The target is the RQC P-site tRNA stabilizing factor from Clostridia.

Target sequence: MRLDKFLKVSRLIPRRAVAQDVLREGLVTVNGRPAKPATRVKPGDVVVLSLGHRTIKFEVVGLAEHVTAKEAPGLYRFLED

Starting nanobody, numbered sequentially along the chain: QVQLQESGGGLVQAGGSLRLSCAASERASSLKIMGWFRQGPGKEREFAAAISLSGGSTYYADSVKGRFTISRDNDKNTVYLQMNSLKPDDTAVYYCAANEQDNERLARDSIFYEYWGQGTQVTVSS

In silico complex, binder last:
């Protein structure tokens, strides 16, 4: 699944255009490598978002084309907590 | 579709107070968090405050902590930002934002918020 779509579907970055902008700015890595909007992700991948003075790290747990807002957190797991 | 309407902006002298309101449309019962971001002249948009509508937890930027208080109406469709001891540096357009998920880790980050108001101007004169 494309990473920009995953970020939208998971509601981590619910506006896809914003997810694409964040990715194009080089603020995201997948398994330590810089990611692009079209970067493919799969369960087990580790994603890091660099948001100024903080980072958010999560593992991809599942993929789905559509989920409800209640189901969306089940697609990922935050790391370092 | 969720729509957000800010009100309460205006011109105030330094040391004064203002109360901002953000009303969400009647279809907003799915919202789990609401908050305020601000953008001063020549600055990037920055977090000010947020409140969890499910758990009641509040979050504040260090720059406003102790001076601003976020609260909500009992009917859960309106949040307020009480701004006390205002300074010229508080001059900004204040935007209401909301999301259908309550995520403590992302509550301070604008990219997390799906719904946005049009903004209300707050000007603090010396």
């Amino acid at each position: 699944m494309r990473l920009d779509k995953f970020l939208k579907v998971s509601r981590l970055i619910p506006r896809r255009a914003v997810a694409q902008d964040v990715l194009r700015e080089g603020l995201v890595t997948v398994n330590g490598r810089p990611a692009k909007p079209a970067t493919r992700v799969k369960p087990g991948d580790v994603v890091v978002l660099s948001l100024g003075h903080r980072t958010i790290k999560f593992e991809v747990v599942g993929l789905a084309e559509h989920v409800t807002a209640k189901e969306a957190p089940g697609l990922y797991r935050f790391l370092e907590d | 579709q969720v729509q957000l309407q800010e009100s309460g902006g205006g011109l105030v002298q330094a040391g004064g107070s203002l109360r901002l309101s953000c009303a969400a449309s009647e279809r907003a019962s799915s919202l789990k968090i609401m908050g305020w971001f601000r953008q001063g002249p020549g600055k990037e948009r920055e977090f000010a405050a947020a409140i969890s509508l499910s758990g009641g937890s509040t979050y504040y930027a260090d720059s406003v902590k102790g001076r601003f208080t976020i609260s909500r109406d009992n009917d859960k469709n309106t949040v307020y930002l009480q701004m006390n001891s205002l300074k010229p540096d508080d001059t900004a357009v204040y935007y209401c934002a909301a999301n259908e998920q309550d995520n403590e880790r992302l509550a301070r980050d604008s990219i997390f918020y799906e719904y946005w108001g049009q903004g209300t101007q707050v000007t603090v004169s010396s």

All structures and binding outcomes here are computed predictions, not experimental measurements.

The first variant pairs L106V with D109N in the binder's CDR3 loop and scores far below the starting design. Originally, binder Leu106 rests against target Leu12 and Ile56, while binder Asp109 touches target Leu51 and forms a salt bridge with Arg54. The variant cannot be placed reliably on the target, so the shortened side chain and the lost charge are both only possible causes.

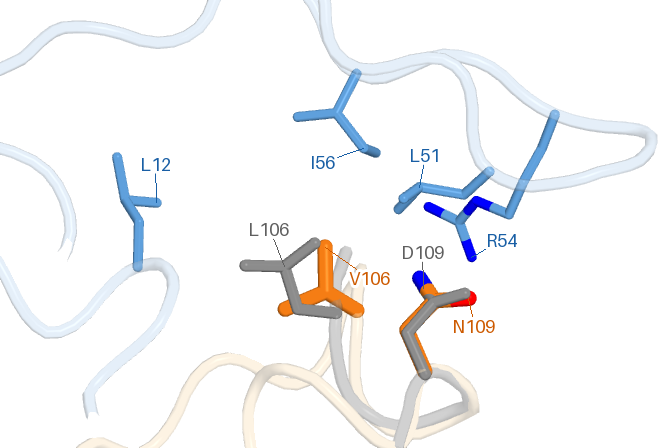
L106V and D109N, overlaid on the earlier pose near target Leu12, Leu51, Arg54 and Ile56, with old side chains gray, new ones orange and target residues blue. Throughout, dashed lines are the polar contacts of just the one model drawn; the discussion ignores those that don't recur across predictions.

Q101M, also in CDR3, is predicted to weaken binding greatly. Binder Gln101 lies against target Arg11 and Pro73 and hydrogen-bonds to the backbone of Ala69. Methionine preserves the packing but loses that bond, and binder Asn103 slips off target Phe78. The site appears to need glutamine's polar amide as well as its length.

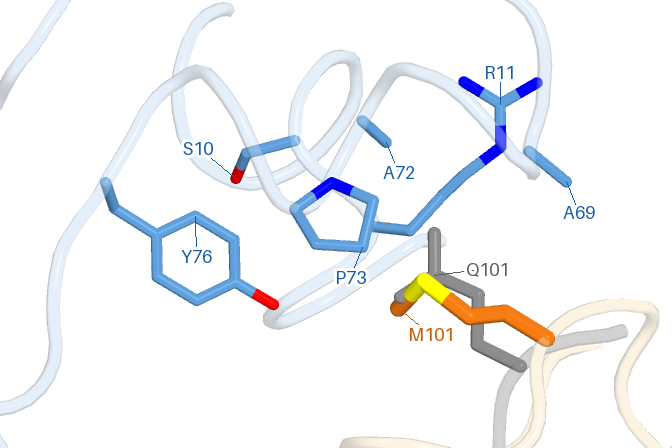
Q101M among target Arg11, Ala69, Pro73 and Tyr76.

Together, the CDR3 swaps N103D and Y113H are predicted to strengthen binding, and both are carried forward. Binder Asp103 only grazes target Phe78, where asparagine had packed, and His113 retains tyrosine's backbone hydrogen bond to target Arg15. Elsewhere, binder Glu100 gains a salt bridge to target Arg11, Asp109 gains a hydrogen bond to target His53, Ile111 trades target Ile13 for Val22, and Leu106 leaves target Leu12. The loop seems to resettle, though this variant alone cannot show which swap helps.

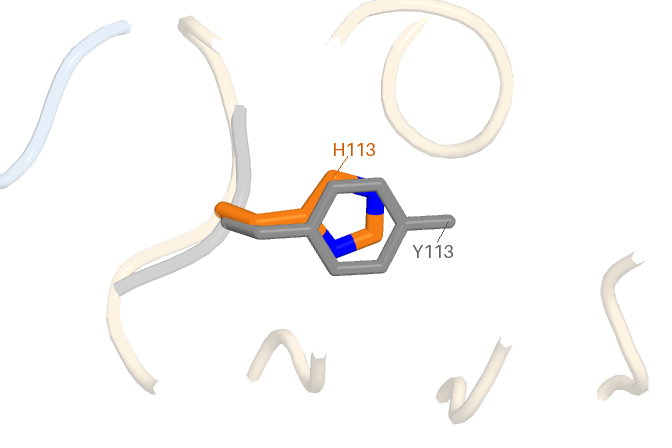
Y113H, with no target residue near enough to draw.

E114A leaves predicted binding about the same and is not kept. Alanine at this CDR3 position touches target Pro14, as glutamate does, and binder Ile111 regains target Ile13. The acidic end of the side chain probably contributes little.

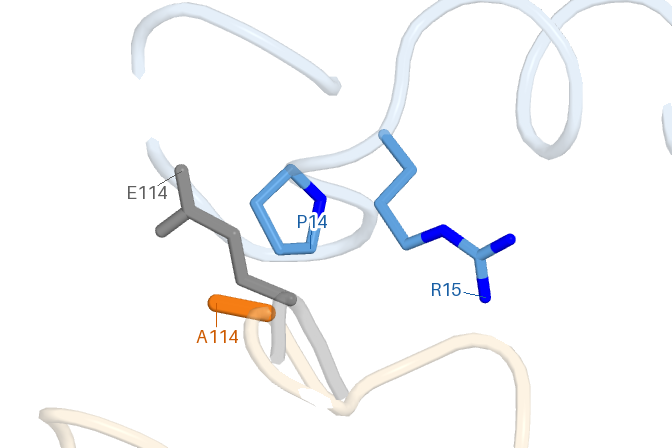
E114A beside target Pro14 and Arg15.

With R105F in CDR3, the design scores far below the best design so far. Phenylalanine keeps arginine's backbone hydrogen bond to target Arg54 but leans on that residue instead of Phe78. Binder Phe112 gains target Leu12, and Ile111 loses target Val22. Positive charge may matter near the target's acidic end, where binder Arg105 pairs with target Asp81 in the starting design, although that bridge is absent from the best design so far.

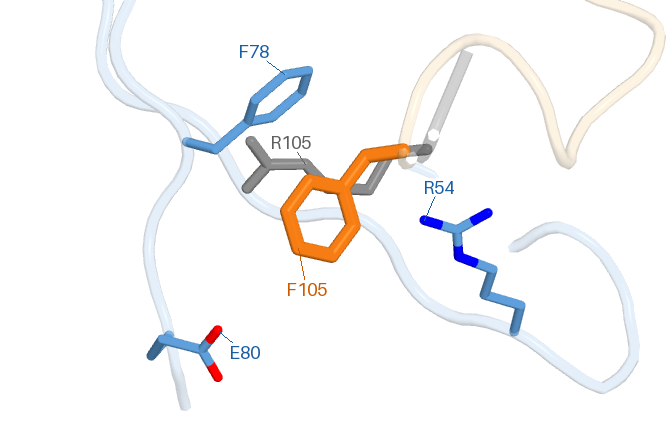
R105F with target Arg54, Phe78 and Glu80.

A small polar replacement at the same position, R105S, is predicted to weaken binding sharply. Serine retains both the backbone bond to target Arg54 and the contact with Phe78, and binder Ile111 picks up target Ile13. These contacts do not explain the drop, but serine, like phenylalanine, lacks arginine's charge.

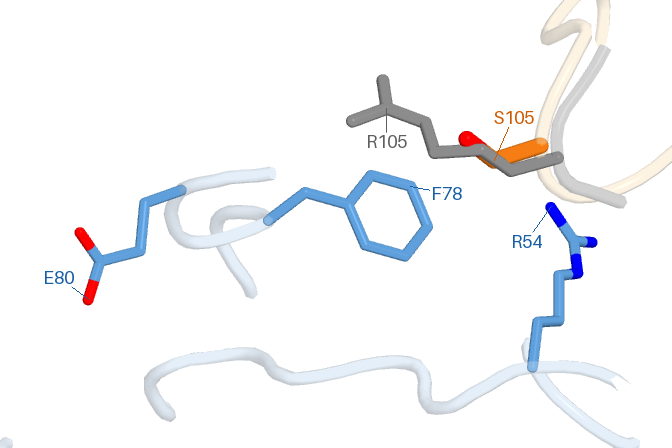
R105S near target Arg54, Phe78 and Glu80.

The neighboring swap L106F scores below the best design so far. Binder Leu106 now sits against target Phe78; phenylalanine holds that contact and also reaches target Leu12, while binder Ile111 adds target Ile13. More contact need not mean a better fit, and the rigid ring may suit this hydrophobic patch less well than leucine.

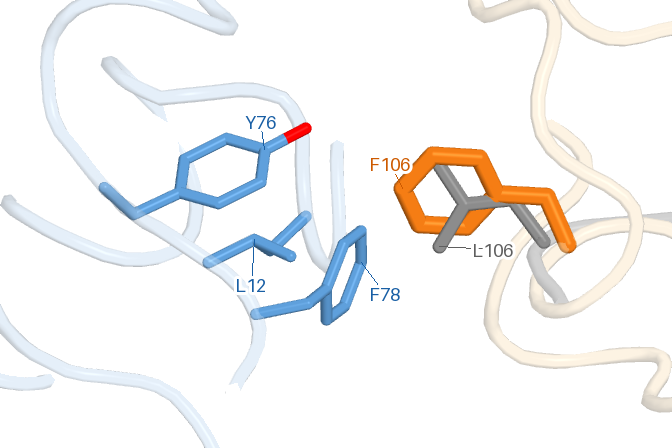
L106F beside target Leu12, Tyr76 and Phe78.

Combining Q101L and R105M is predicted to weaken binding substantially. Binder Leu101 still meets target Arg11 and Pro73 but loses the hydrogen bond to Ala69. Binder Met105 keeps the contacts with target Arg54 and Phe78 and adds Ile56, and binder Ile111 gains target Ile13. The extra packing apparently cannot replace the amide, the charge or both.

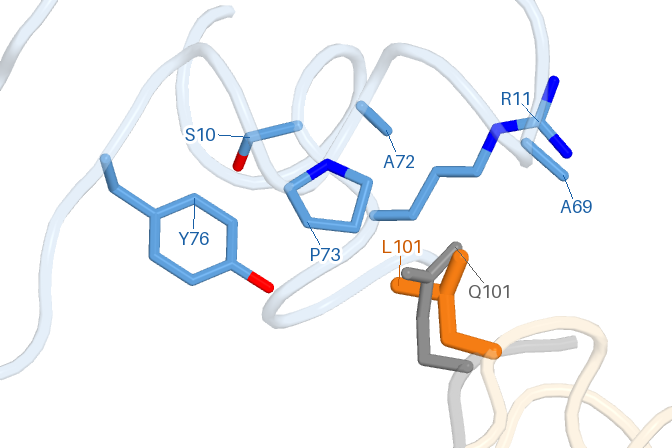
Q101L among target Arg11, Ala69, Pro73 and Tyr76.

I111Y, further along CDR3, scores far below the best design so far. Like isoleucine, tyrosine contacts target Val18, Val22 and Leu51. Binder Asp103, Arg108 and Phe112 gain packing against target Phe78, Arg54 and Leu12, respectively, but binder Asp109 loses its hydrogen bond to target His53. A bulky ring with a polar tip may fit this aliphatic surface only by displacing its neighbors.

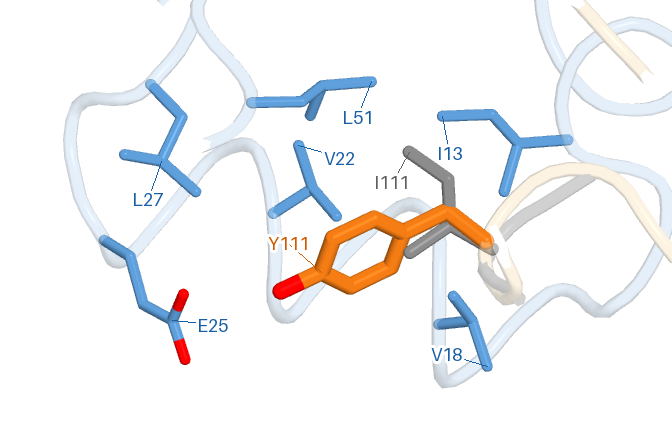
I111Y with target Ile13, Val18, Val22 and Leu51.

Lengthening an acidic side chain with D109E is predicted to weaken binding. Glutamate preserves aspartate's contacts with target Leu51, His53 and Arg54, and adds packing against Arg54. However, binder Arg105 loses its backbone bond to that arginine, and binder Gln101 exchanges its bond to target Ala69 for bonds to Tyr76 and the backbones of Ser10 and Arg11. The extra methylene plausibly shifts the loop.

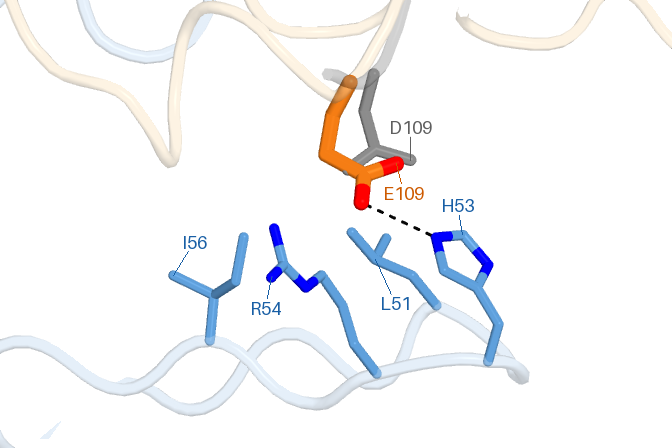
D109E near target Leu51, His53, Arg54 and Ile56.

The variant carrying R108E and I111Y scores far below the best design so far. CDR3 position 108 stays peripheral, brushing target Arg54 as arginine and His53 as glutamate. Binder Tyr111 covers target Ile13 along with Val18, Val22 and Leu51, while binder Gln101 loses its bond to target Ala69. Since I111Y alone brings a large drop, the effect of the charge reversal remains unclear.

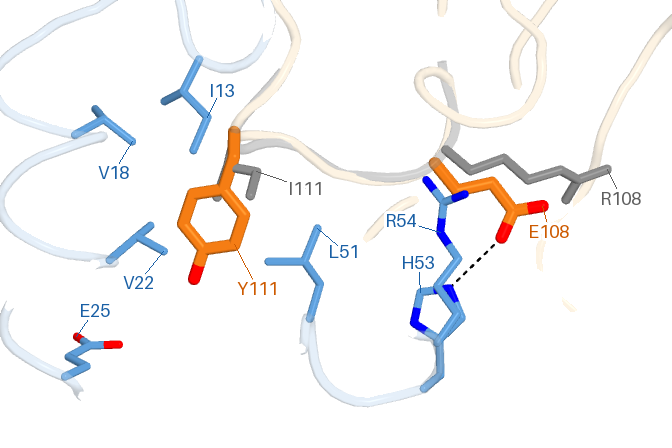
R108E and I111Y with target Val18, Val22, Leu51, His53 and Arg54.

H113Y restores the original tyrosine and is predicted to strengthen binding, making this the best design so far. Either residue hydrogen-bonds to target Arg15 through its backbone, so the benefit may be indirect: binder Arg105 gains a salt bridge with target Glu80, and Leu106 recovers target Leu12. Only N103D now separates the design from the start, which identifies it as the helpful member of the earlier pair.

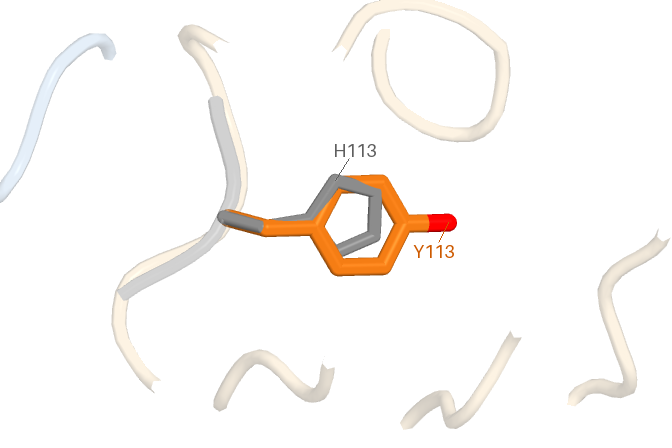
H113Y, with no target residue close enough to show.

In CDR1, A28S scores about level with the best design so far and is not adopted. Neither alanine nor serine makes lasting contact with the target. The bridge from binder Arg105 to target Glu80 disappears, suggesting that this particular pairing is dispensable.

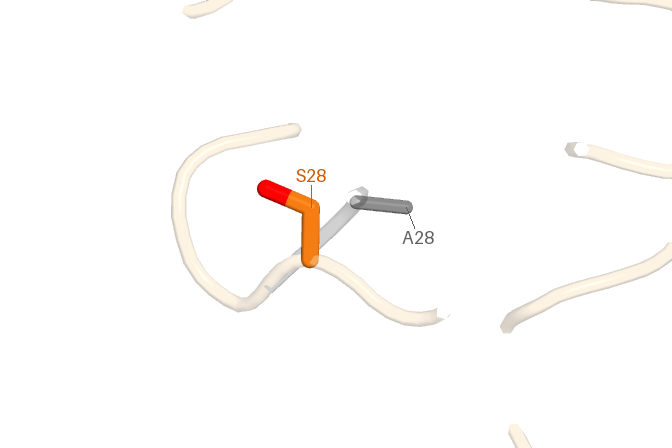
A28S, shown without any target residues.

A large fall in predicted binding follows the CDR3 swaps N99E and I111M. Beforehand, binder Asn99 only skims target Pro14, and Ile111 nestles against target Val18 and Val22. No dependable arrangement emerges for the variant, so contacts cannot distinguish the cost of an added charge from that of a more flexible, unbranched side chain.

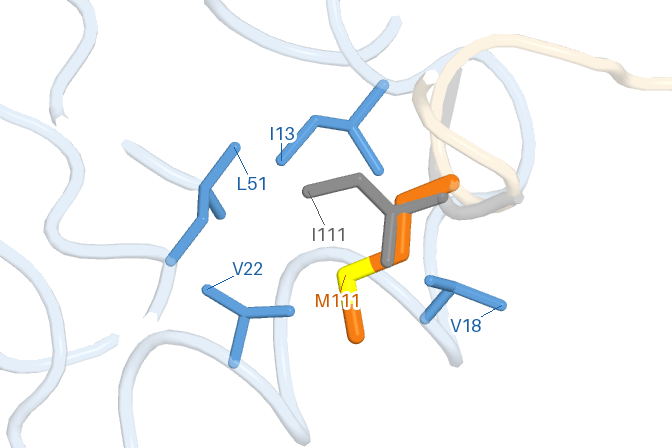
I111M, overlaid on the earlier pose near target Ile13, Val18, Val22 and Leu51.

S110D with F112M, both in CDR3, makes little difference to predicted binding, and neither is retained. Binder Ser110 lightly touches target Arg15, whereas aspartate finds no steady partner. Binder Phe112 spans target Ile13, Leu49, Leu51 and Ile56, of which methionine keeps only Ile56. Binder Glu100 also leaves target Ala69, and Leu106 leaves target Leu12. The thinner packing does not explain the unchanged outcome.

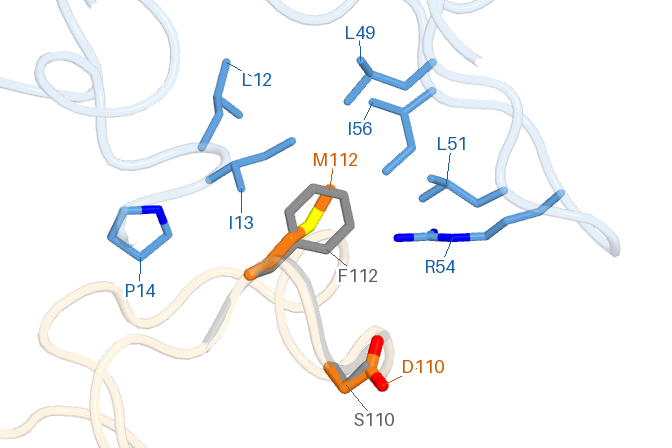
S110D and F112M near target Ile13, Leu49, Leu51 and Ile56.

R105N plus Y113A is predicted to weaken binding severely. Binder Asn105 still hydrogen-bonds to target Arg54 and touches Phe78, but lacks the bridge to Glu80. Binder Ala113 loses the backbone bond to target Arg15, merely brushing it and Pro14, while binder Ile111 and Phe112 release target Val22 and Leu51, respectively. Losing arginine could suffice, given the earlier swaps there, though tyrosine may also help position the backbone.

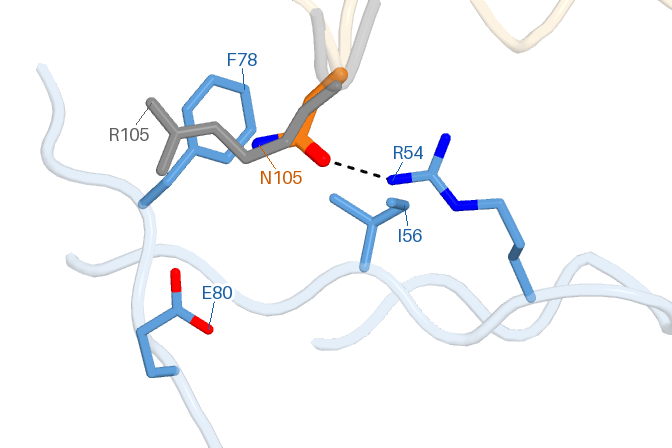
R105N beside target Arg54, Ile56, Phe78 and Glu80.

D103P scores far below the best design so far. Binder Asp103 by now rests against target Phe78, whereas proline has no stable target contact. Binder Glu100 loses both its salt bridge to target Arg11 and its packing against Ala69, and binder Ile111 loses target Val22. Proline removes a charge and restricts the backbone, so it probably disturbs the loop's shape.

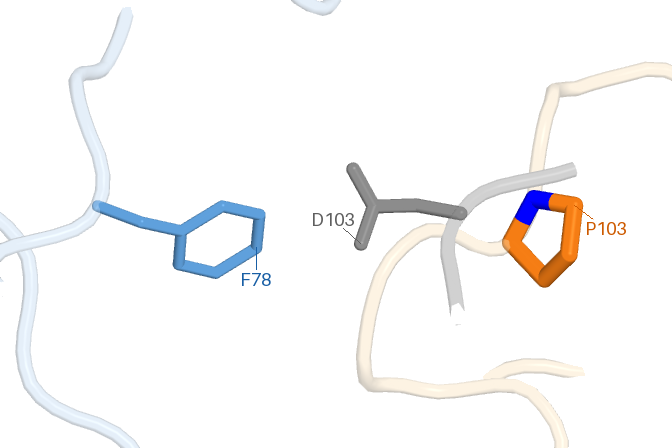
D103P next to target Phe78.

Pairing D103Y with Y113G is predicted to weaken binding greatly. The original binder residues supply packing against target Phe78 and a backbone bond to target Arg15, but the variant's placement is too uncertain to assign contacts. Bulk at position 103 or glycine's flexibility at 113 could each unsettle CDR3.

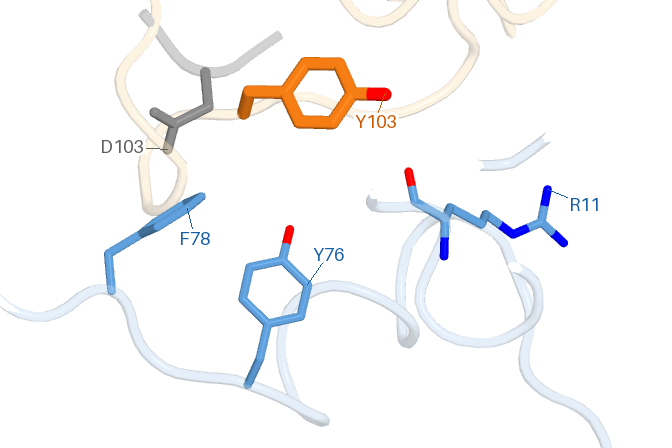
D103Y, overlaid on the earlier pose near target Arg11, Tyr76 and Phe78.

D109S together with Y113V scores far below the best design so far. Serine cannot reproduce the salt bridge from binder Asp109 to target Arg54, and branched valine might distort the backbone that bonds to target Arg15. Without a trustworthy model of this complex, both explanations remain tentative.

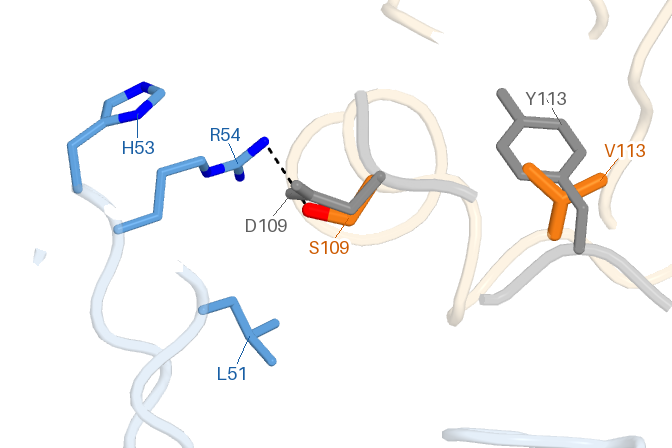
D109S and Y113V with target Leu51, His53 and Arg54.

The best design overall is the starting nanobody with N103D alone. It scores far above the start, and its interface is predicted with confidence.

Final sequence: QVQLQESGGGLVQAGGSLRLSCAASERASSLKIMGWFRQGPGKEREFAAAISLSGGSTYYADSVKGRFTISRDNDKNTVYLQMNSLKPDDTAVYYCAANEQDDERLARDSIFYEYWGQGTQVTVSS

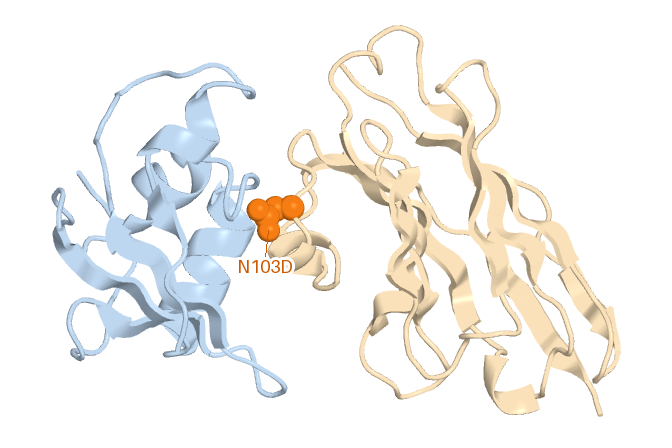
The final complex, with the target pale blue, the binder pale orange and the N103D side chain as orange spheres.

Against this target, the predictions favor a CDR3 that combines hydrophobic packing with well-placed polar groups. On the polar side, they favor binder Glu100 opposite target Arg11, the amide of Gln101 at the backbone of target Ala69, Arg105 near target Phe78 and Glu80, and the short acid Asp109 at target His53 and Arg54. Aspartate is preferred at binder position 103, perhaps because it helps organize the loop.

For packing, they favor binder Leu106 against target Leu12 and Phe78, and Ile111 against target Val18 and Val22. Binder Phe112 covers the patch around target Ile56, although methionine is tolerated there alongside S110D. Tyrosine is preferred to histidine at binder position 113, whose backbone holds target Arg15, a residue also contacted by the binder's framework Trp116. Binder positions 28 and 114 accept the small side chains tried.

The predictions argue against replacing binder Arg105, making position 101 hydrophobic, placing aromatic rings at 106 or 111, lengthening Asp109 or putting proline at 103, even when the swap appears to add contact with the target.